# Reshaping a minibinder against bacterial threonine–tRNA ligase

Threonine–tRNA ligase attaches threonine to its transfer RNA. The target here is part of a bacterial version.

Target sequence: MIHRACFGSIERFIGIIIENFAGAFPLWLAPVQLEILPVNKVHNEHAKKLEEQLEELGIRCEVDTREEKLGYRLREAQMNKIPYSLVIGDKECEENTITYRKYATKEQITISYDEFVKKILHEIKTKELLVK

The starting binder has 93 residues and three helices.

Starting sequence: SRSLRRRRRRRRARREREEDGGMSEETLEAMLREYEEHTRILAILIRLVRKRPDLDPDTKRRLIERLEDIAEFYAEEIERLRRRLERRRRRRQ

Predicted structure:
């Protein structure tokens, strides 16, 4: 009964949304959940394949293949309040790993594709809040 | 907002290219149920934000605008998912 769960946590959720009005909405709610950023154009094919794989799982993502420098595209994803930014370089293509950064953090974390998908789907299903 | 509208246009164009993708009927049905739930939650959130006496009017308006933009996104996606599901079901026959 999804309606009962929504009512039980709504006051907390609205309080968090109001407190973080200028920040990102939770992952499960965000229209674009992941921004995929190939480092160079040689990584574009892998990035687009990744996008297709994630979209087939119901994860909403976009690939930014613009020739702008990576740092600029990362900053723009943060300004657009995208919950996760994925960087795809040589290592990620060769090892099929995901290197990501959460909104409003500077840490880059690398994990396997399978671990990342499990993490994201869990966060979506449980409606986890992005901000404490 | 301009950024959200731009993103919706890009997703719409990509979705048109992928209309016959490999997503299973079960996955489409699960996504549809999920998006319908999110729409109901958004409607409740918008009502509660409107009633909050502790928010200044400008903050309230901006927050409601963001929530309404997201609700519009889900309405569009629900319509697309329903069309994809109907097409998948026709092909099964």
């Amino acid at each position: 009964m999804i309606h009962r769960a929504c009512f039980g946590s709504i006051e907390r959720f609205i309080g968090i949304i109001i407190e973080n009005f200028a920040g990102a909405f939770p992952l499960w709610l965000a229209p674009v959940q992941l921004e995929i950023l190939p480092v160079n154009k040689v990584h574009n094919e892998h990035a687009k394949k990744l996008e297709e794989q994630l979209e087939e799982l119901g994860i909403r993502c976009e690939v930014d293949t613009r020739e702008e420098k990576l740092g600029y595209r990362l900053r723009e994803a943060q300004m657009n309040k995208i919950p996760y930014s994925l960087v795809i370089g040589d290592k990620e293509c060769e090892e099929n790993t995901i290197t990501y950064r959460k909104y409003a953090t500077k840490e880059q974390i690398t994990i396997s594709y399978d671990e990342f998908v499990k993490k994201i789907l869990h966060e979506i299903k449980t409606k986890e809040l992005l901000v404490k | 907002s301009r950024s959200l509208r731009r993103r919706r246009r890009r997703r719409r164009a990509r979705r048109e290219r992928e209309e016959d993708g490999g997503m299973s009927e079960e996955t489409l049905e699960a996504m549809l149920r999920e998006y319908e739930e999110h729409t109901r939650i958004l409607a409740i959130l918008i009502r509660l934000v409107r009633k909050r006496p502790d928010l200044d009017p400008d903050t309230k308006r901006r927050l409601i605008e963001r929530l309404e933009d997201i609700a519009e996104f889900y309405a569009e996606e629900i319509e697309r998912l329903r069309r994809r599901l109907e097409r998948r079901r026709r092909r099964r026959q």

The site includes the target's helical residues F13, I14, I17, I18, W28 and L29, its loop residues F21, F25 and P31, and charged residues such as E55, R60 and K127. Nothing here is measured: all structures and binding effects are computational predictions.

Each candidate makes several swaps in the parent, the best binder so far. Swaps always refer to the binder, and target residues are identified as such.

## E18Y and M23K

These swaps leave predicted affinity about the same. Y18, in helix 1, adds a hydrogen bond to target E51 and contacts target E51 and E52. In the following loop, K23 bonds to the backbone of target E55 and rests against target E56, both of which methionine only grazed. New contacts alone do not ensure a gain, and the parent stays.

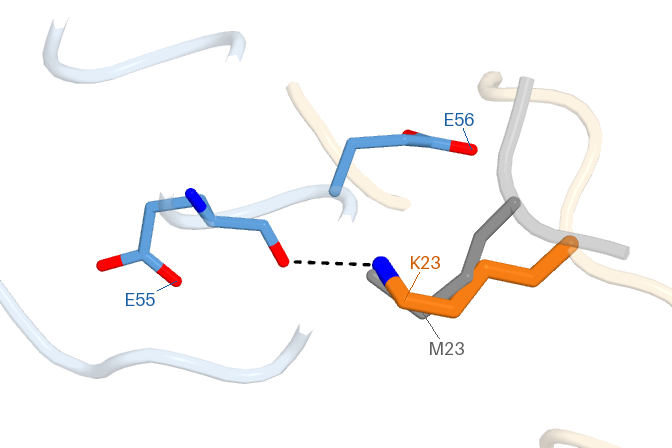
M23K beside target E55 and E56, with the old side chain gray, the new one orange and target residues blue. In every panel, a dashed line is a polar contact in that particular model; the text goes by what most predictions agree on, which may be fewer bonds.

## R11Y and L63I

The candidate scores below the parent and is dropped. In helix 1, tyrosine trades R11's salt bridge with target E55 for nonpolar contact with target V32, while still touching target R60. In helix 3, L63 reaches target I17, I18, F21 and F25, but isoleucine keeps only I18 and F21. Branching closer to the backbone may suit this patch poorly, though either swap could be responsible.

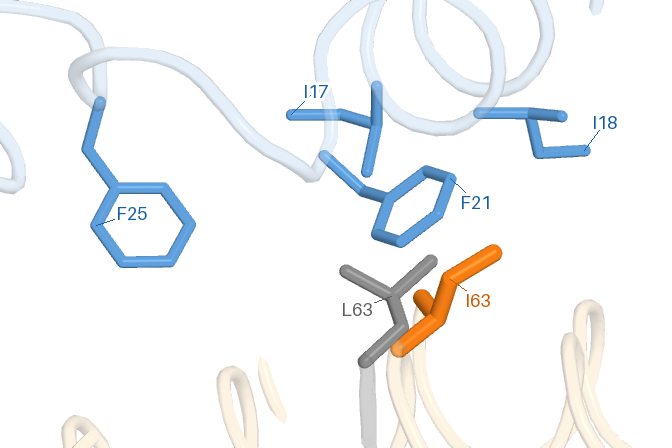
L63I with target I17, I18, F21 and F25.

## Y35D and I44M

Computed binding goes down with these helix 2 swaps. Y35 lies against target R60 and hydrogen-bonds to it, whereas the short aspartate hardly reaches it, despite the complementary charge. M44 only brushes target I10. Losing the tyrosine's reach seems the likelier cause, and neither swap is kept.

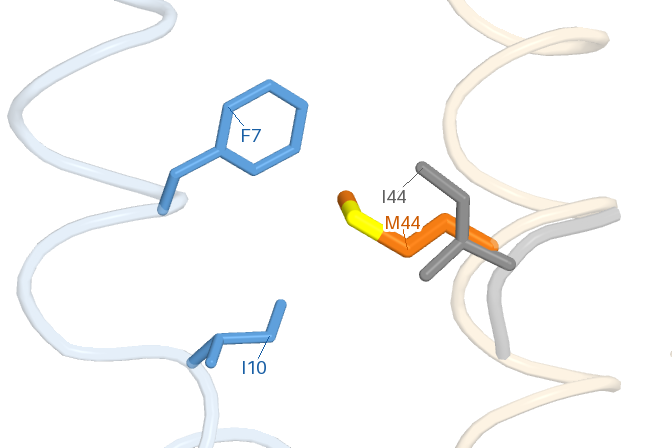
I44M near target F7 and I10.

## R11E, M23F, R40K and R52E

This set brings a large predicted loss and is discarded. The candidate cannot be placed reliably on the target, so its contacts are unknown. In the parent, R11 pairs with target E55 and loop residue R52 leans on target I18. Reversing both charges could be costly, particularly beside a glutamate, but the four effects cannot be separated.

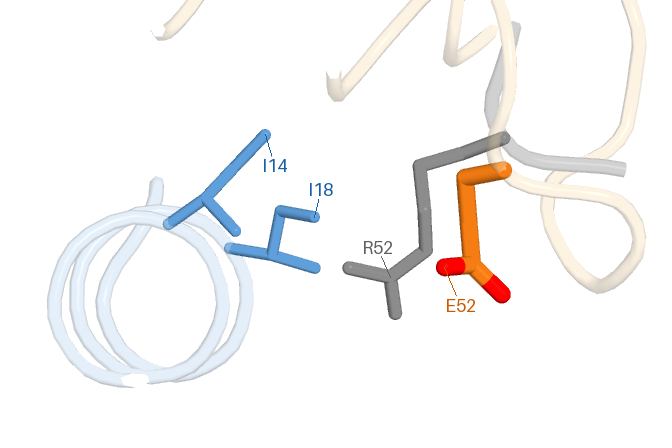
R52E overlaid on the parent's pose, with target I14 and I18.

## E37D and R62S

Predicted affinity holds roughly level, so the parent remains. Shortening E37 in helix 2 removes only a glancing contact with target I2. In helix 3, serine still touches target F21, suggesting that position 62 does not need arginine's length or charge.

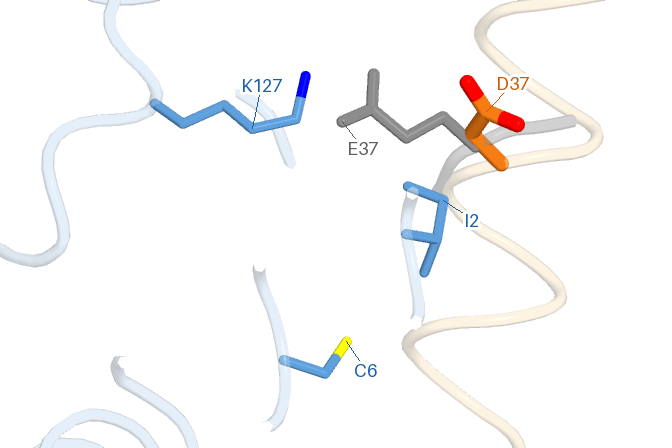
E37D near target I2, C6 and K127.

## I41Y, L63Y, R66D and L67K

The candidate scores far below the parent and is set aside. No dependable pose emerges. In the parent, I41 sits against target W28, while L63, R66 and L67 all meet target F25, and R66 also bonds to the backbone of target F21 and G23. Bulkier rings and new charges plausibly disrupt this largely nonpolar surface.

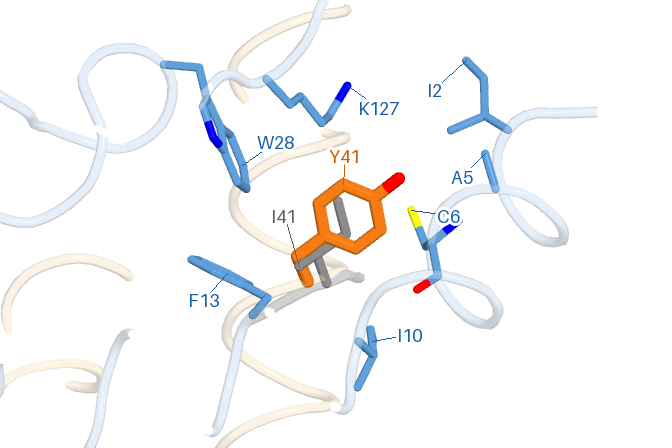
I41Y superimposed on the parent's pose, among target I2, A5, C6, I10, F13, W28 and K127.

## E36Q and H38N

Computed binding goes up. Both swaps are in helix 2, where position 36 has no stable target contact before or after. N38 keeps histidine's contact with target W28 and adds a hydrogen bond to target K127, a natural partner for an amide oxygen. Binder R11 also gains a salt bridge with target E62. N38 offers the more direct explanation, although it is not tested alone. This candidate becomes the parent.

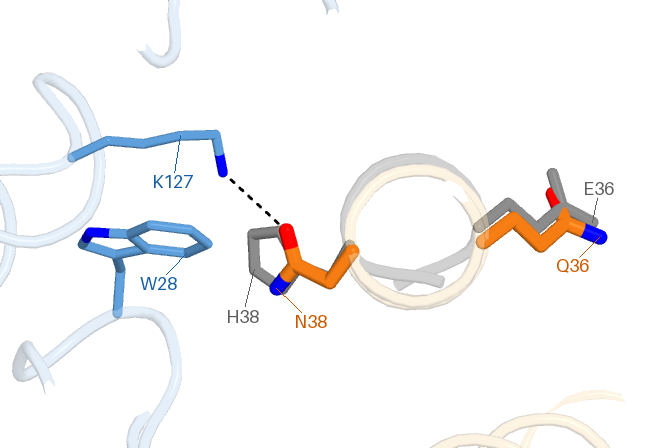
H38N and E36Q, with target W28 and K127.

## S3R and E37D

There is little predicted change, and the pair is not adopted. R3, at the start of helix 1, just reaches target N80. In the new parent's model E37 hydrogen-bonds to target H3; aspartate loses that contact, and binder R11's bridge to target E62 also disappears. These polar links appear to contribute little.

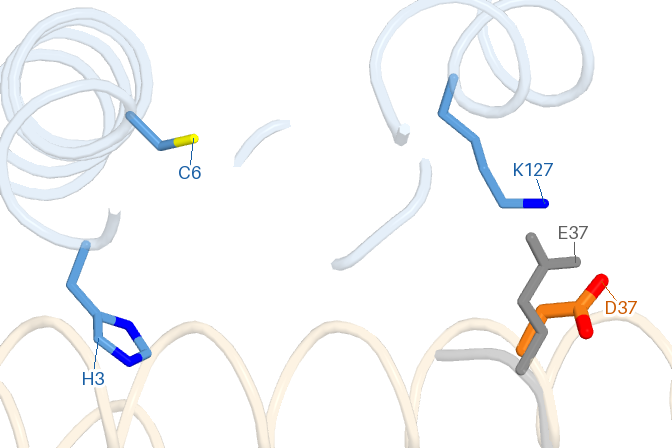
E37D alongside target H3, C6 and K127.

## R8S, Y35F, I41L and R52K

Predicted affinity decreases, leaving the parent in place. S8, in helix 1, gives up arginine's contacts with target V32 and E62. F35 still lies against target R60 but lacks the hydroxyl to bond with it. L41 retains target W28 while losing target C6 and F7, and K52 preserves contact with target I18. Several small losses may add up, including a hydrogen bond that Y35D also removed.

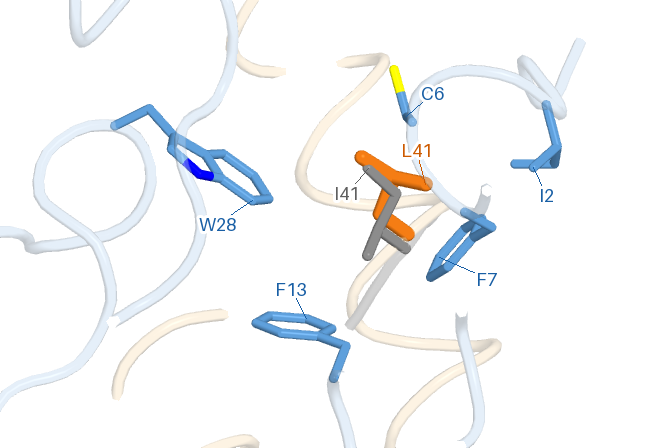
I41L among target I2, C6, F7, F13 and W28.

## E19H, N38Y, I41V and I44Y

Computed binding falls steeply, and the set is rejected. H19 removes a loop charge close to target E52, and Y44 extends from target I2 to I10 as well. However, Y38 touches target W28 and K127 without asparagine's hydrogen bond, and the smaller V41 keeps target F7 but loses C6 and W28. Binder L63 also slips off target I18. A poorer fit around target W28 may outweigh the additions.

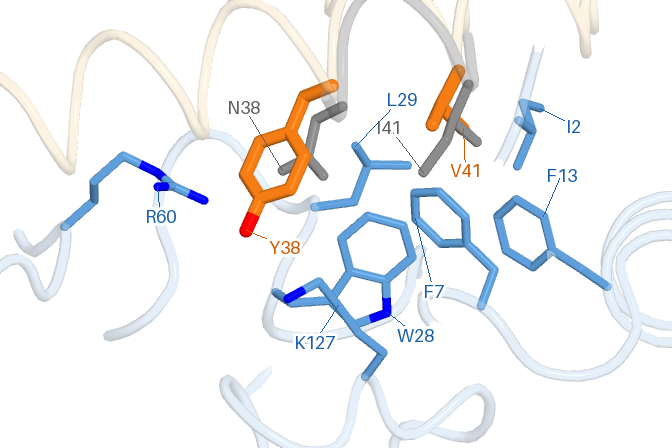
I41V and N38Y, with target I2, F7, F13, W28, L29, R60 and K127.

## M23I, A30R, L48K and R62A

Together these give a predicted gain. I23 covers target E55 as well as E56. In helix 2, R30 reaches the backbone of target L57 with a hydrogen bond that alanine could not make. K48 gives up leucine's contact with target I10, keeps target I14 and forms a salt bridge with target E11. Lysine suits such a border, with a nonpolar stem and a charged tip. A62 sheds only a faint contact with target F21. No single swap can claim the gain, and all four pass into the new parent.

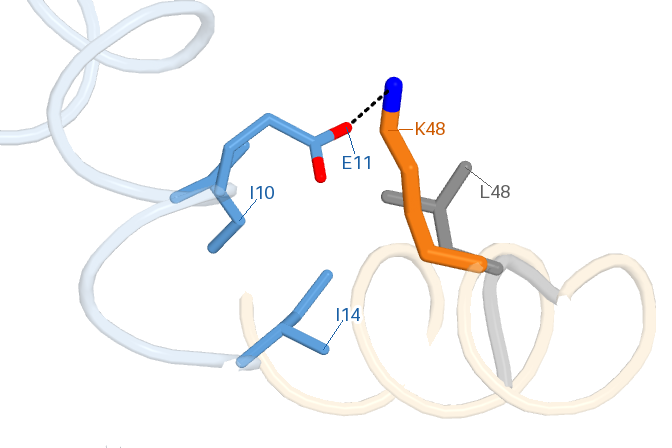
L48K beside target I10, E11 and I14.

## E72G and E77Q

The candidate scores about level with the parent, which stays. Neither helix 3 position holds a target contact before or after. Glycine generally destabilizes helices, but no clear cost appears here.

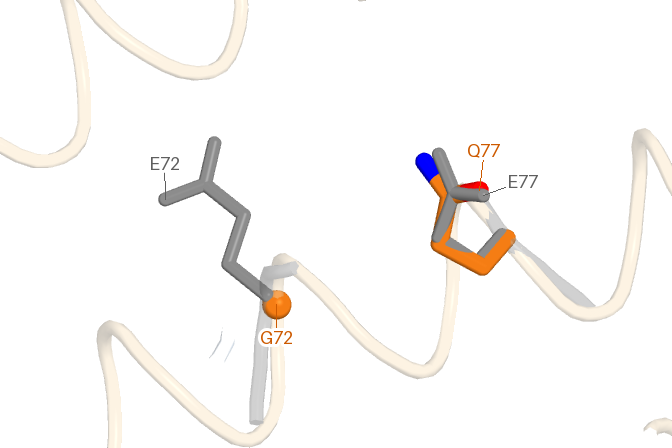
E72G and E77Q, with no target residue close enough to draw.

## R11G, R40E, L42G and R66F

Predicted affinity decreases sharply, so none is kept. Position 11 scarcely touches the target either way, and E40 gains a hydrogen bond to target H3. G42, in helix 2, loses leucine's contact with target L29. F66 rests on target F21 and F25 but cannot make arginine's bonds to the target backbone at F21 and G23. Binder L63 also loses target F25. Weakening both helices' hold on the nonpolar surface probably explains the drop.

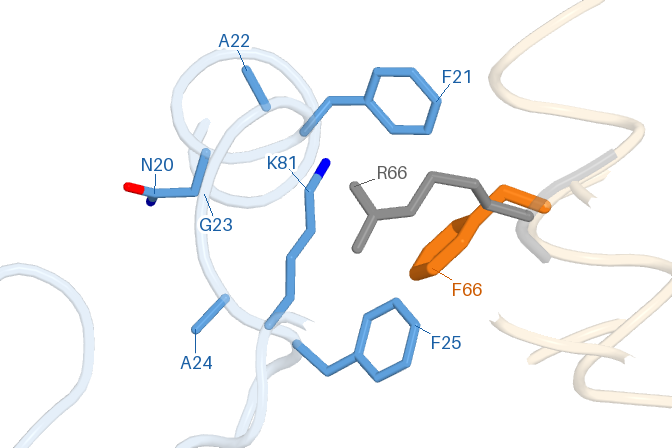
R66F with target N20, F21, A22, G23, A24, F25 and K81.

## E19S and R40A

Computed binding is essentially unchanged, and the parent is retained. Neither loop position 19 nor helix 2 position 40 engages the target steadily with either side chain. A salt bridge appears between binder R7 and target E62, without evident benefit.

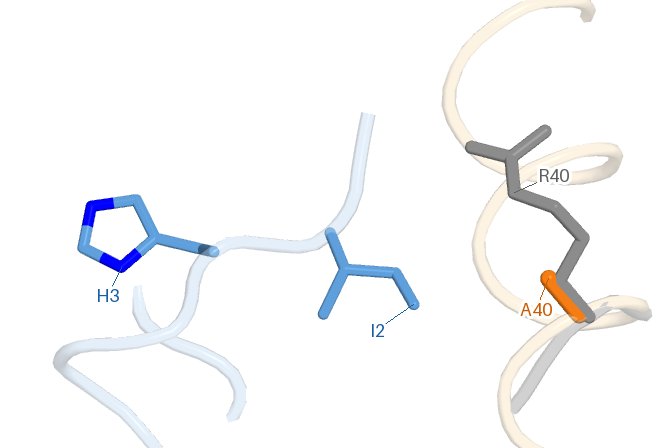
R40A near target I2 and H3.

## R11Y and D58V

This pair gives no clear predicted gain or loss and is not carried forward. Y11 settles against target R60, while position 58 in helix 3 stays out of contact. Binder R7 and R14 form salt bridges with target E62 and E55, respectively. The neutral result casts suspicion on L63I in the earlier pairing with R11Y. The comparison is imperfect, because R11 in this parent already lacks its bridge to target E55.

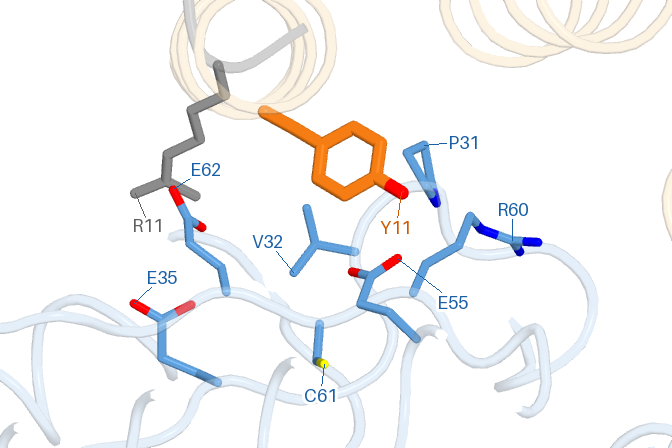
R11Y among target P31, V32, E35, E55, R60, C61 and E62.

## S3R and P53T

Predicted affinity barely moves, and the parent stands. R3 skims target E76 and N80, while loop position 53 makes no lasting contact as proline or threonine. Again, the tip of helix 1 seems too loosely engaged to matter.

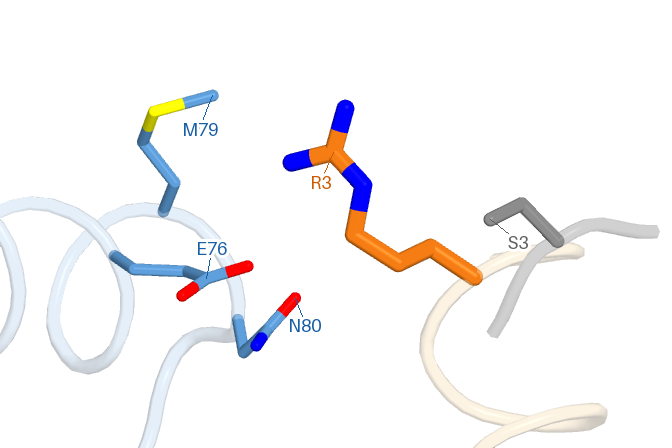
S3R near target E76, M79 and N80.

## D20F, I23H, R40S and L67R

A large predicted loss rules out this set. Positions 20 and 40 remain clear of the target, and H23 bonds to the backbone of target E55 and E56. R67 still touches target F25 but brings a charge to a nonpolar contact. Its neighbor L63 loses target I17 and F25, and binder L55 loses target I18. Despite new contacts along helix 2, disturbance of this cluster is the likeliest cause.

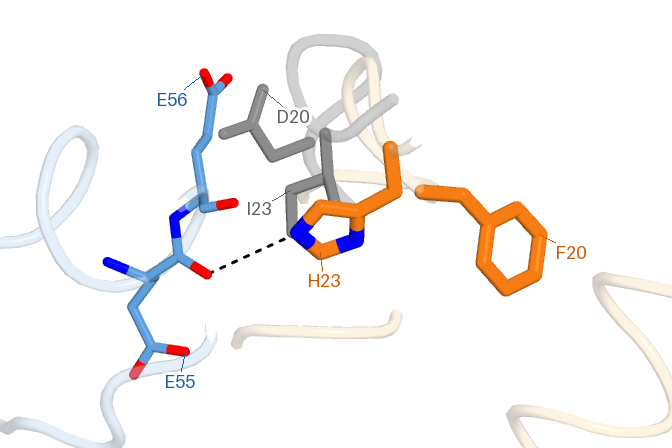
I23H and D20F, with target E55 and E56.

## R40Q, K48Q, L55F and I70V

The candidate scores much like the parent and does not replace it. Q40 grazes target H3, and Q48 keeps target I14 without the salt bridge to target E11. F55, in the loop before helix 3, still meets target I18. V70, within that helix, retains target F25, L29 and P31. Elsewhere, binder E37 pairs with target K127 and L63 loses target F25. Neither that contact nor K48's bridge appears indispensable, although gains and losses may cancel.

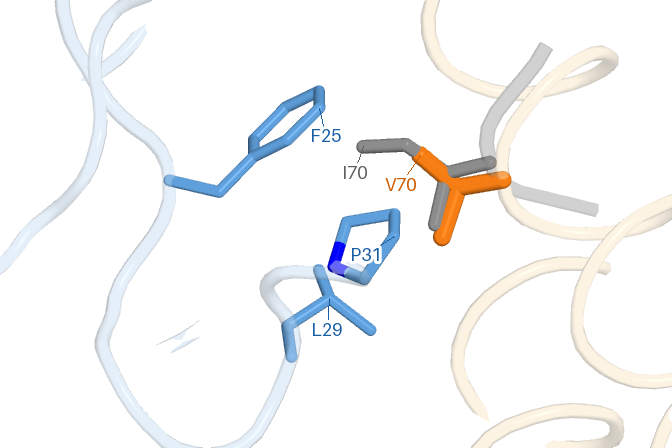
I70V against target F25, L29 and P31.

## L55F, A62F, L63V and F73V

Computed binding goes down heavily, and the parent is kept. F55 maintains contact with target I18, and F62 merely brushes target A22. V63 holds only target I17 out of leucine's four partners. V73, further along helix 3, keeps target P31 but loses target R60. Binder Y35 and N38 also lose their hydrogen bonds to target R60 and K127, respectively. Since L55F was tolerated in the previous candidate, the two smaller side chains are the leading suspects.

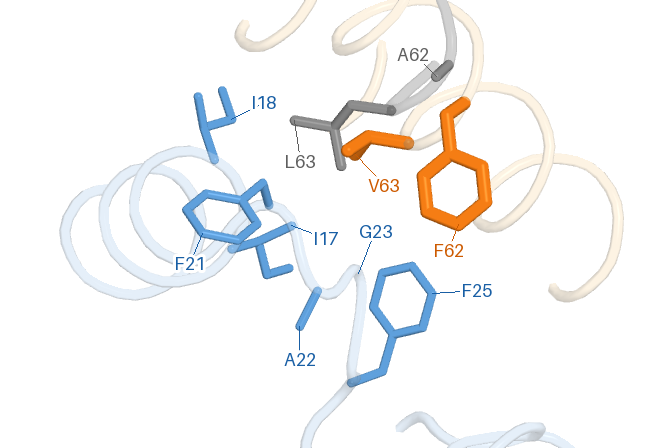
L63V and A62F, with target I17, I18, F21, A22, G23 and F25.

## The resulting design

The best design carries E36Q and H38N together with M23I, A30R, L48K and R62A. It scores far above the starting binder, and its interface is modelled with confidence.

Final sequence: SRSLRRRRRRRRARREREEDGGISEETLERMLREYQENTRILAILIRKVRKRPDLDPDTKRALIERLEDIAEFYAEEIERLRRRLERRRRRRQ

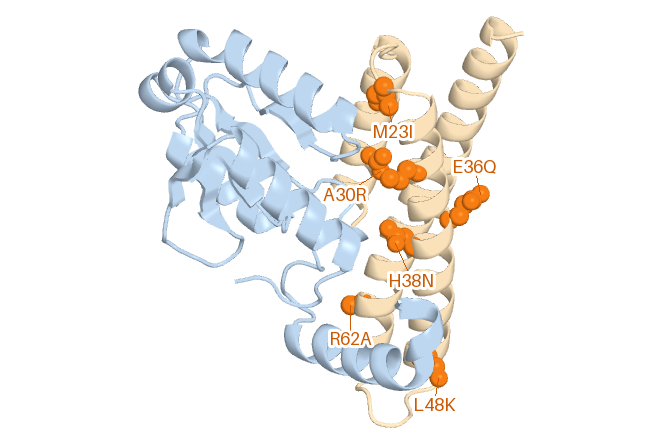
The final complex, with the target pale blue, the binder pale orange and side chains that differ from the start as orange spheres.

## What this target wants from a binder

The predictions favor well-fitted nonpolar side chains along helices 2 and 3. Binder L63 spans target I17, I18, F21 and F25, and every candidate that replaces it scores lower. I41 against target W28, L42 against target L29 and L67 against target F25 show the same pattern, as does F73 against target P31 and R60, though always alongside other swaps. Binder L45 and Y74 also contact this surface but are untested. Position 70 appears to accept isoleucine or valine, and position 55 leucine or phenylalanine.

Around this core, the models favor polar groups with the right reach: Y35 for target R60, N38 for target W28 and K127, and R66 for the target backbone at F21 and G23. I23, R30 and K48 are favored as part of a group with A62. Binder positions 3, 37, 40, 53, 58, 72 and 77 look permissive.

The computed results argue against shrinking core side chains, crowding them with larger rings or placing charge against target F25. Extra contacts at the edge are not predicted to make up for a disturbed core.